Mutating a minibinder against a DUF2383 domain-containing protein

The target is a DUF2383 domain-containing protein from the Terrabacteria group: MVEEKELIKHIYKDSEMGSYTIEVLLKDLKDKDNKIKKYAQELLNQYQEFTKRSKEYLKCDELPKVGRLNKVGARIGINKEIEEDNSDSRIADMLIKGLSMGSIDMEKKIVDYKNVAGKDSLRLASDFQNFQKAAIEKLKEYL

The starting minibinder is: MSDDDDDDDDDEFSDISEDEFLKLLSKLLSNSSNSSYAFWYIFWISLDLDDDELIEFLYRLVQ

Folding the sequences together gives this model.
């Protein structure tokens, strides 16, 4: 259904943006000994897995793209944040805030689509939100 | 002395959007400690906006 594909496309774009965001962060931390780097790599792997799972439901010409300026803006913002304060605590705070807003958005979408989306799509959405929530809880350990 | 600067070329920039985006972003990031929080939120909630729509969105936020 068209609504089901919109839910999947959202998860694809969110996870793709998450992957890009963590890649930029890890690049900025490449020569630093932050303890959070190991967990950030796990976050990257999980985002990439959700991108892969979402892609399985979409045709090649249906794959949405994250805008170029969205990526440029995220890169500049992350670079500036790390330049000002590259502590694990500050990085965790930044990531928790982003994941929290993403988790709220996913909750709204699950509620909105629960009567029109298929079970596989709703399971994918629930799994993605559970990932966001688990990431928030794990990131609190670095505050 | 040659003073043939190409000043008349600048007035046709209908698409200096990246430069304007960077100026708007710089203004937004120069705000107080809440700027890093608002910054993540902006790019997350604007995933469905194209580049021109994003620039207009930032322009309104900077006001």
């Amino acid at each position: 259904m068209v609504e089901e594909k919109e839910l999947i496309k959202h998860i694809y774009k969110d996870s793709e943006m998450g992957s890009y965001t963590i890649e930029v962060l890890l690049k900025d931390l490449k020569d630093k000994d932050n303890k959070i780097k190991k967990y950030a790599q796990e976050l990257l792997n999980q985002y990439q897995e959700f991108t892969k799972r979402s892609k399985e439901y979409l045709k090649c010409d249906e794959l949405p793209k994250v805008g170029r300026l969205n990526k440029v803006g995220a890169r500049i913002g992350i670079n500036k944040e790390i330049e000002e304060d590259n502590s694990d605590s500050r990085i965790a705070d930044m990531l928790i805030k982003g994941l929290s807003m993403g988790s709220i958005d996913m909750e709204k979408k699950i509620v909105d689509y629960k009567n029109v989306a298929g079970k596989d799509s709703l399971r994918l959405a629930s799994d993605f939100q559970n990932f966001q929530k688990a990431a928030i809880e794990k990131l609190k350990e670095y505050l | 002395m040659s003073d043939d600067d190409d000043d008349d070329d600048d007035d046709e920039f209908s698409d200096i959007s990246e430069d304007e985006f960077l100026k708007l972003l710089s203004k937004l990031l120069s705000n107080s400690s809440n700027s890093s929080y608002a910054f993540w939120y902006i790019f997350w909630i604007s995933l469905d906006l194209d580049d021109d729509e994003l620039i207009e969105f930032l322009y309104r936020l900077v006001q």

All structures and binding effects here come from computation, not measurement.

Is the p.Phe43Tyr variant an improvement over the starting design?

Prediction: Yes, a large improvement. In the binder's third helix, Phe43 lies against target Asn70 and Gly73. Tyrosine instead rests on target Met17 and hydrogen-bonds to its backbone and to Thr21. The added hydroxyl probably anchors the ring by finding polar partners. This variant becomes the parent sequence, on which further mutations are made.

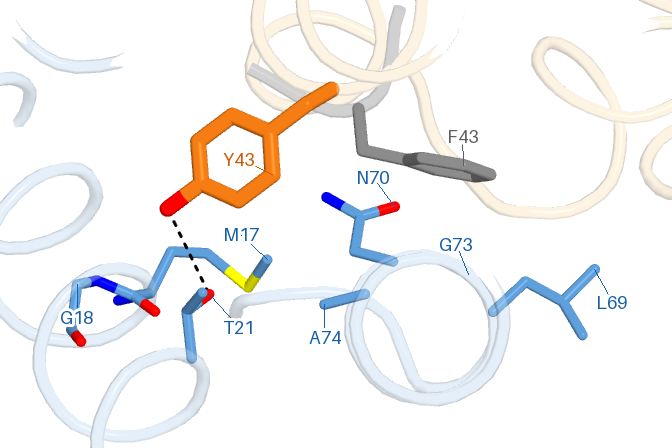
Binder p.Phe43Tyr, with the old side chain gray, the new one orange, and target residues including Met17, Thr21 and Asn70 blue. Each close-up shows one of several predicted models, with close polar atoms joined by dashes; the text follows the consensus of the predictions, so the two can differ.

Does p.Ser36Ala improve, impair or maintain binding?

Prediction: It likely maintains binding. This third-helix position hydrogen-bonds to target Glu81 through its backbone, which alanine can do too. The parent sequence keeps serine.

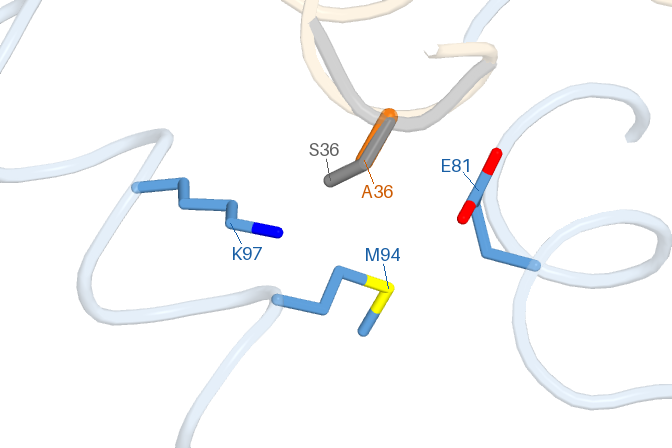
Binder p.Ser36Ala with target Glu81, Met94 and Lys97.

What do p.Asp4Glu, p.Tyr43Ile and p.Leu47Gln mean for target engagement?

Prediction: Probably much weaker engagement. Binder Ile43 still touches target Met17 but cannot make tyrosine's hydrogen bonds. A turn along, Gln47 keeps a backbone bond to target Lys13 but loses leucine's packing against Lys13, Asp14 and Met17. Either loss could matter, while binder position 4 makes no lasting contact. The variant is dropped.

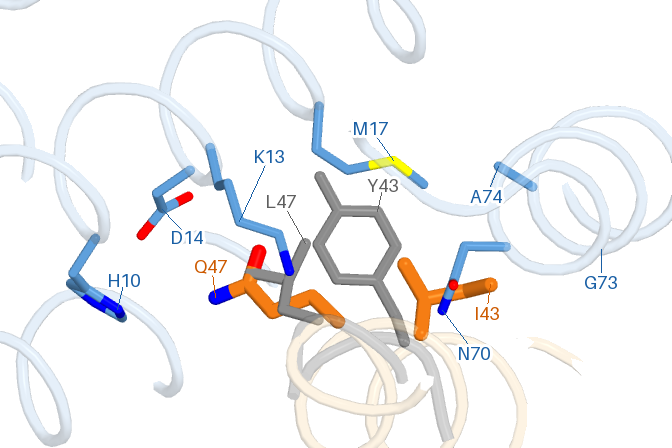
Binder p.Tyr43Ile and p.Leu47Gln with target Lys13, Asp14 and Met17.

Would p.Glu18Val, p.Phe21Arg and p.Ser46Ala make the binder better?

Prediction: Probably not; it looks worse. In the binder's second helix, Val18 gives up a salt bridge to target Arg68. Binder Arg21 reaches only Leu69 of the target's Leu69, Val72 and Gly73 patch, a nonpolar surface that plausibly suits a charge poorly. Binder Ala46 retains the backbone bond to target Asn70. None is kept.

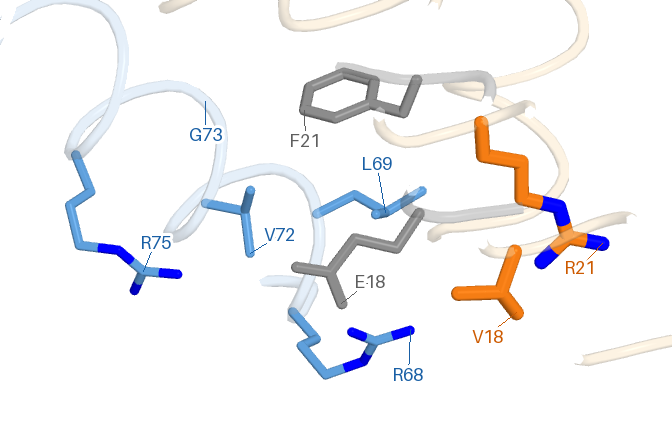
Binder p.Phe21Arg and p.Glu18Val with target Arg68, Leu69 and Val72.

Do p.Asp5Val, p.Ser36Thr and p.Ser46Arg help the binder stick?

Prediction: No, modelled binding is far worse. Binder positions 36 and 46 lose their backbone bonds to target Glu81 and Asn70, respectively, and the binder shifts on the target. Position 5 stays out of contact. Larger side chains may fit poorly at one or both serine sites, and the parent sequence stands.

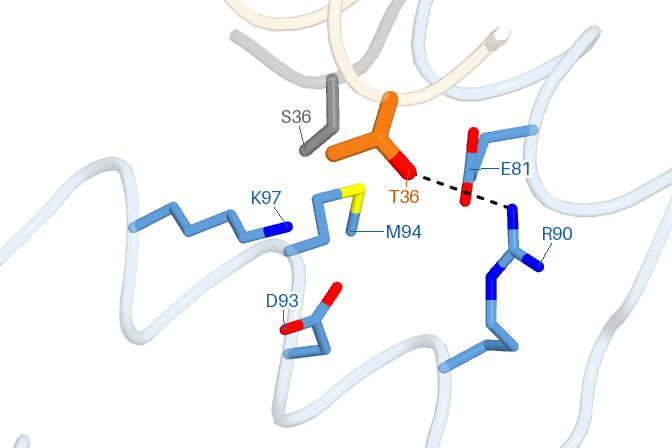
Binder p.Ser36Thr with target Glu81, Arg90 and Met94.

Is the variant with p.Met1Asp and p.Tyr41Arg an improvement over the parent sequence?

Prediction: No, it's on par. The binder's first residue has no stable partner, and position 41 in its third helix only grazes target Met101 with either side chain. Neither mutation is retained.

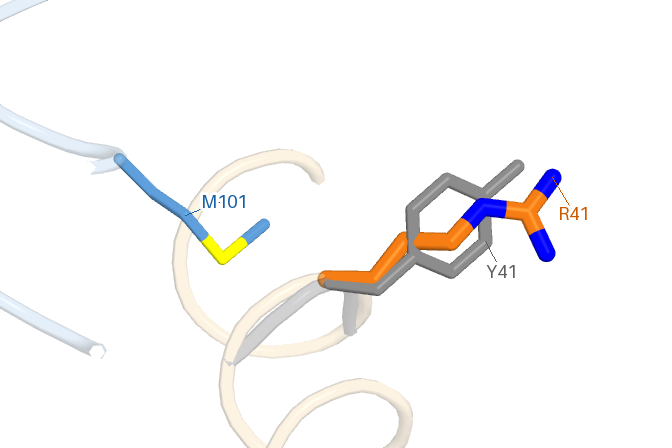
Binder p.Tyr41Arg with target Met101.

Does p.Phe13Ile strengthen, weaken or preserve binding?

Prediction: It likely preserves binding. Neither side chain at this first-helix position holds a contact with the target in these models. Phenylalanine stays.

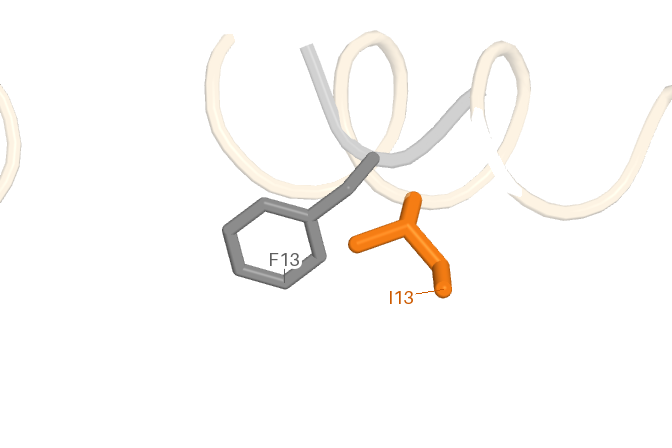
Binder p.Phe13Ile, with no target residue near enough to draw.

How does p.Tyr37Arg affect target engagement?

Prediction: Probably no change. Tyr37 in the binder's third helix leans on target Lys97, whereas arginine just brushes target Met101. That packing seems dispensable here, though the parent sequence keeps tyrosine.

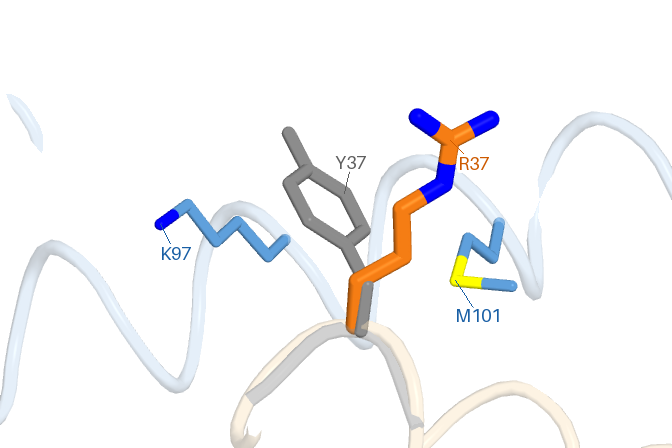
Binder p.Tyr37Arg with target Lys97 and Met101.

Would p.Met1Asp alone make the binder better?

Prediction: Probably not; it looks unchanged. The binder's N-terminal residue has no lasting target contact, whether hydrophobic or charged. Methionine remains.

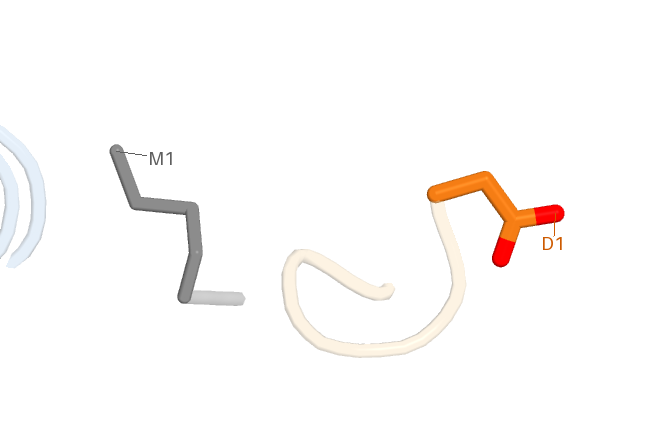
Binder p.Met1Asp, with the old binder overlaid on the new pose and no target residue near enough to draw.

Does the binder hold on better with p.Leu22Ala, p.Trp44Asn and p.Asp48Glu?

Prediction: No, expected binding stays roughly level. Binder Ala22 loses most of leucine's packing against target Val72 and Ile76. Binder Asn44 gives up tryptophan's bond to the target Gly98 backbone and only skims the surface around Met101. However, the longer Glu48 gains a hydrogen bond to target His10 and a salt bridge to Lys13. Gains may offset losses, and the variant is set aside.

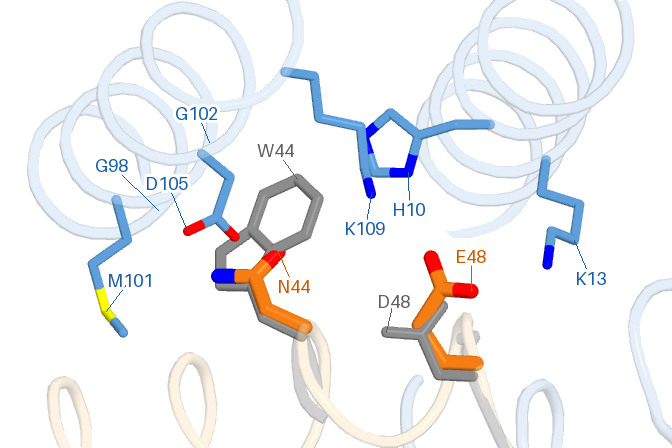
Binder p.Trp44Asn and p.Asp48Glu with target His10, Lys13, Gly98 and Met101.

Are p.Ser14Thr, p.Ser30Asn and p.Asp51Gln together an improvement?

Prediction: No, they're on par with the parent sequence. Binder Thr14 loses a faint contact with target Arg68, while Asn30 hydrogen-bonds to target Lys80. Gln51, in the binder's fourth helix, adds bonds to target Asn70 and the Arg68 backbone. The new contacts don't explain the flat result, although polar groups must give up water to bond with each other. Nothing carries forward.

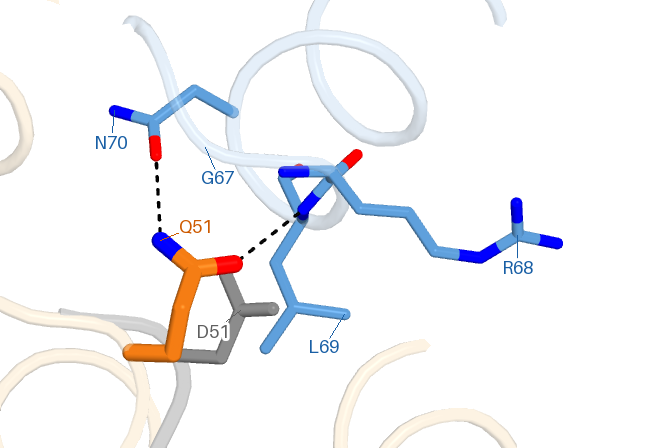
Binder p.Asp51Gln with target Gly67, Arg68, Leu69 and Asn70.

Do p.Asp5Gln, p.Ser35His and p.Ser36Tyr improve, impair or maintain binding?

Prediction: They likely impair it severely. Binder position 5 remains unengaged, His35 keeps the bond to target Glu81 and reaches Lys80, and binder Tyr36 trades its backbone bond to Glu81 for new packing and bonds to target Asp93 and Lys97. Bulk at this end of the third helix may cost more than those contacts repay. The variant is discarded.

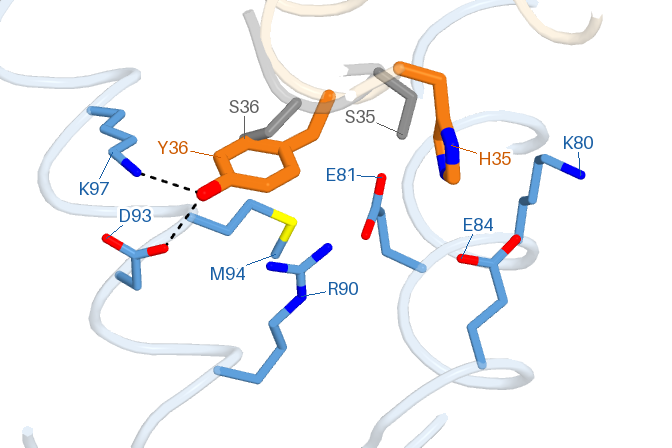
Binder p.Ser36Tyr and p.Ser35His with target Lys80, Glu81, Asp93 and Lys97.

What is the consequence of p.Glu18Asp for target engagement?

Prediction: Probably no change. The shorter acid loses touch with target Leu69 but preserves the salt bridge to Arg68, suggesting that glutamate's length is unnecessary. The parent sequence is unchanged.

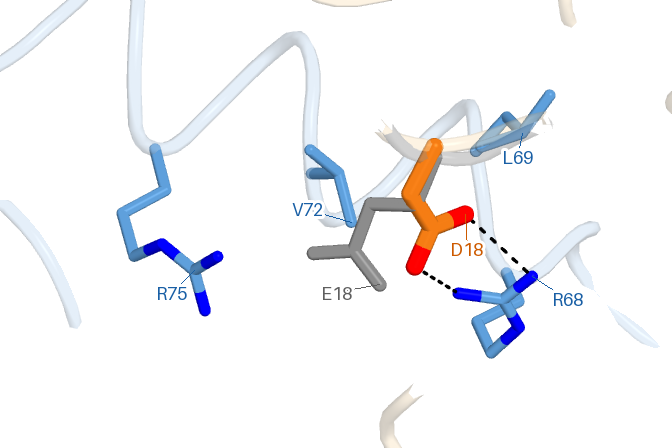
Binder p.Glu18Asp with target Arg68 and Leu69.

Would p.Glu18Thr, p.Phe21Val and p.Trp44Tyr make the binder better?

Prediction: Probably, yes. Binder Thr18 replaces the salt bridge to target Arg68 with a hydrogen bond and also meets Val72. Binder Val21 loses target Gly73 but still covers Leu69 and Val72. Binder Tyr44 keeps the bond to the target Gly98 backbone and the packing against Met101 and Gly102, touching Asp105 instead of Asp14. Smaller side chains that do similar jobs may fit better, though no single mutation can take the credit. All three enter the parent sequence.

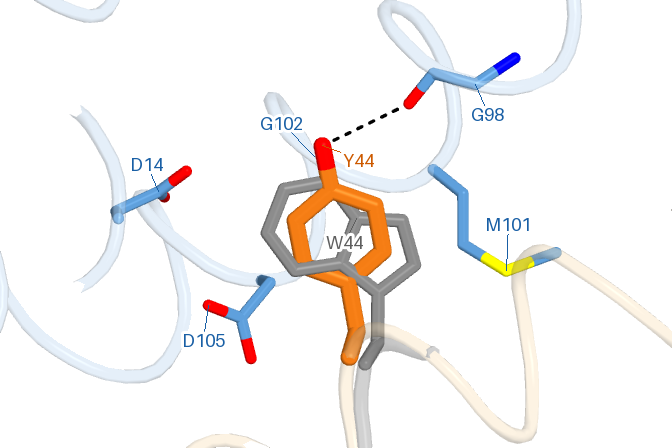
Binder p.Trp44Tyr with target Gly98, Met101, Gly102 and Asp105.

Do p.Ser35Lys and p.Phe39Tyr give the binder a better grip?

Prediction: No, computed binding is worse. Binder Lys35 loses serine's hydrogen bond to target Glu81, despite its complementary charge. Binder Tyr39 stays against target Ala74 and Gly77 but loses Ile78, perhaps because a hydroxyl suits this nonpolar patch poorly. Both are dropped.

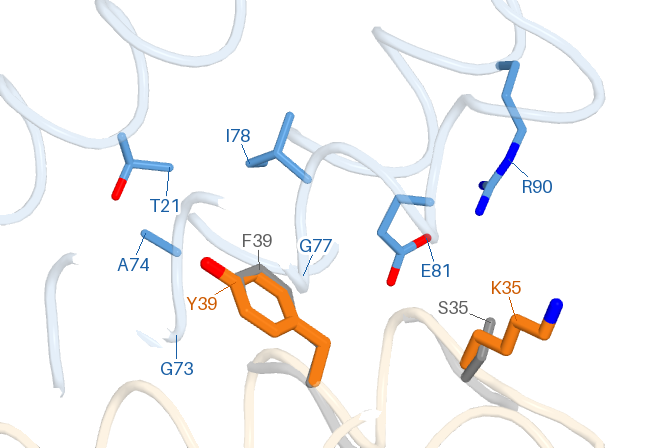
Binder p.Phe39Tyr and p.Ser35Lys with target Ala74, Gly77, Ile78 and Glu81.

Is the variant with p.Leu22Phe and p.Asn34Asp an improvement over the parent sequence?

Prediction: Yes, an improvement. In the binder's second helix, Phe22 keeps leucine's contact with target Ile76 and extends to Lys80. Binder loop position 34, previously unengaged, now forms a salt bridge with target Lys97. Broader packing, charge pairing or both could be responsible. This becomes the parent sequence.

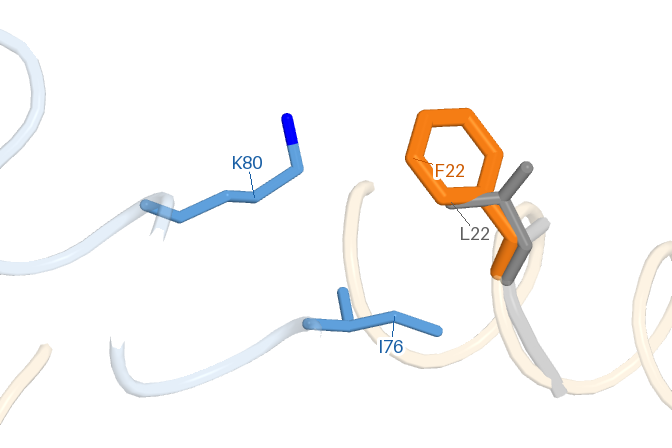
Binder p.Leu22Phe with target Ile76 and Lys80.

Do p.Asp7Gly, p.Asp15Arg and p.Leu25Phe strengthen, weaken or preserve binding?

Prediction: They likely weaken it. Reversing the charge at binder loop position 15 removes a salt bridge to target Arg68 and may add repulsion. Binder Phe25 meets target Gly73 and Ile76 just as leucine does. Position 7 has no target partner, though glycine could loosen the binder's first helix. None is adopted.

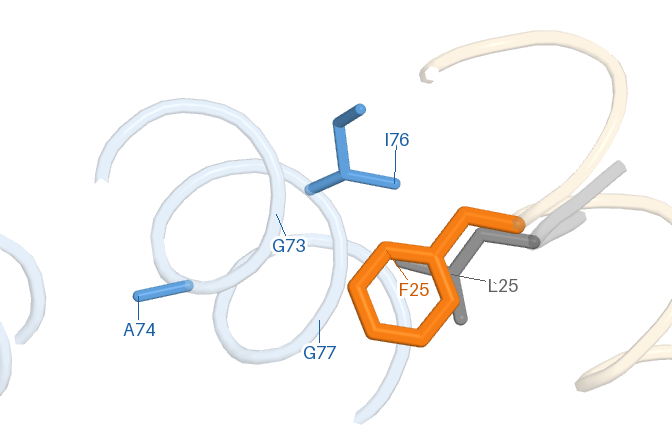
Binder p.Leu25Phe with target Gly73 and Ile76.

How do p.Ser26Arg, p.Ser36Ala and p.Asp51Gln affect target engagement?

Prediction: Probably weaker engagement. Arg26, in the binder's second helix, loses serine's contact with target Lys80. Binder Ala36 lacks the side-chain bonds that serine now makes to target Glu81 and Arg90. Binder Gln51 adds a bond to target Asn70, but Asp15 and Asp48 lose their salt bridges to target Arg68 and Lys13. The losses presumably outweigh the gain, and the parent sequence stands.

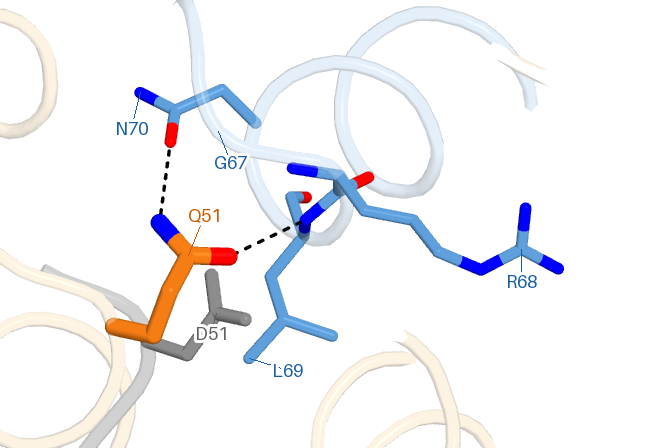
Binder p.Asp51Gln with target Gly67, Leu69 and Asn70.

The best design overall carries p.Glu18Thr, p.Phe21Val, p.Leu22Phe, p.Asn34Asp, p.Phe43Tyr and p.Trp44Tyr, and is predicted to be far better than the start: MSDDDDDDDDDEFSDISTDEVFKLLSKLLSNSSDSSYAFWYIYYISLDLDDDELIEFLYRLVQ

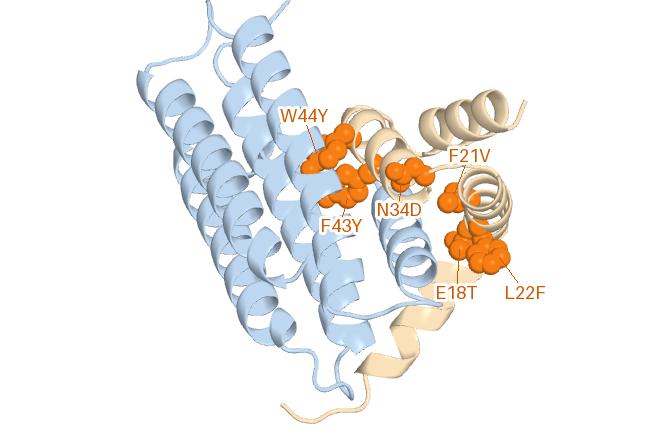
The final complex, with the target pale blue, the binder pale orange, and side chains that differ from the start as orange spheres.

The predictions favor a binder whose third helix presents an aromatic face. The clearest preference is Tyr43, which can hydrogen-bond to target Thr21 and the Met17 backbone. Around it, binder Phe39 covers target Ala74, Gly77 and Ile78, while Trp40 and Tyr44 lie along the target helix from Met94 to Asp105. Hydrophobic side chains at binder positions 21, 22, 25, 54 and 55 cover the target from Leu69 to Ile76, and binder Leu47 meets target Met17.

At the edges, the favored design pairs binder Asp15, Asp34 and Asp48 with target Arg68, Lys97 and Lys13, respectively, and offers Arg68 a polar partner at binder position 18. It also keeps small serines at 35, 36 and 46, facing target Glu81 and Asn70. Although these lessons come from combined mutations, the predictions argue against enlarging those serines, putting arginine at binder position 15 or 21, or assuming that extra contacts alone make a better design.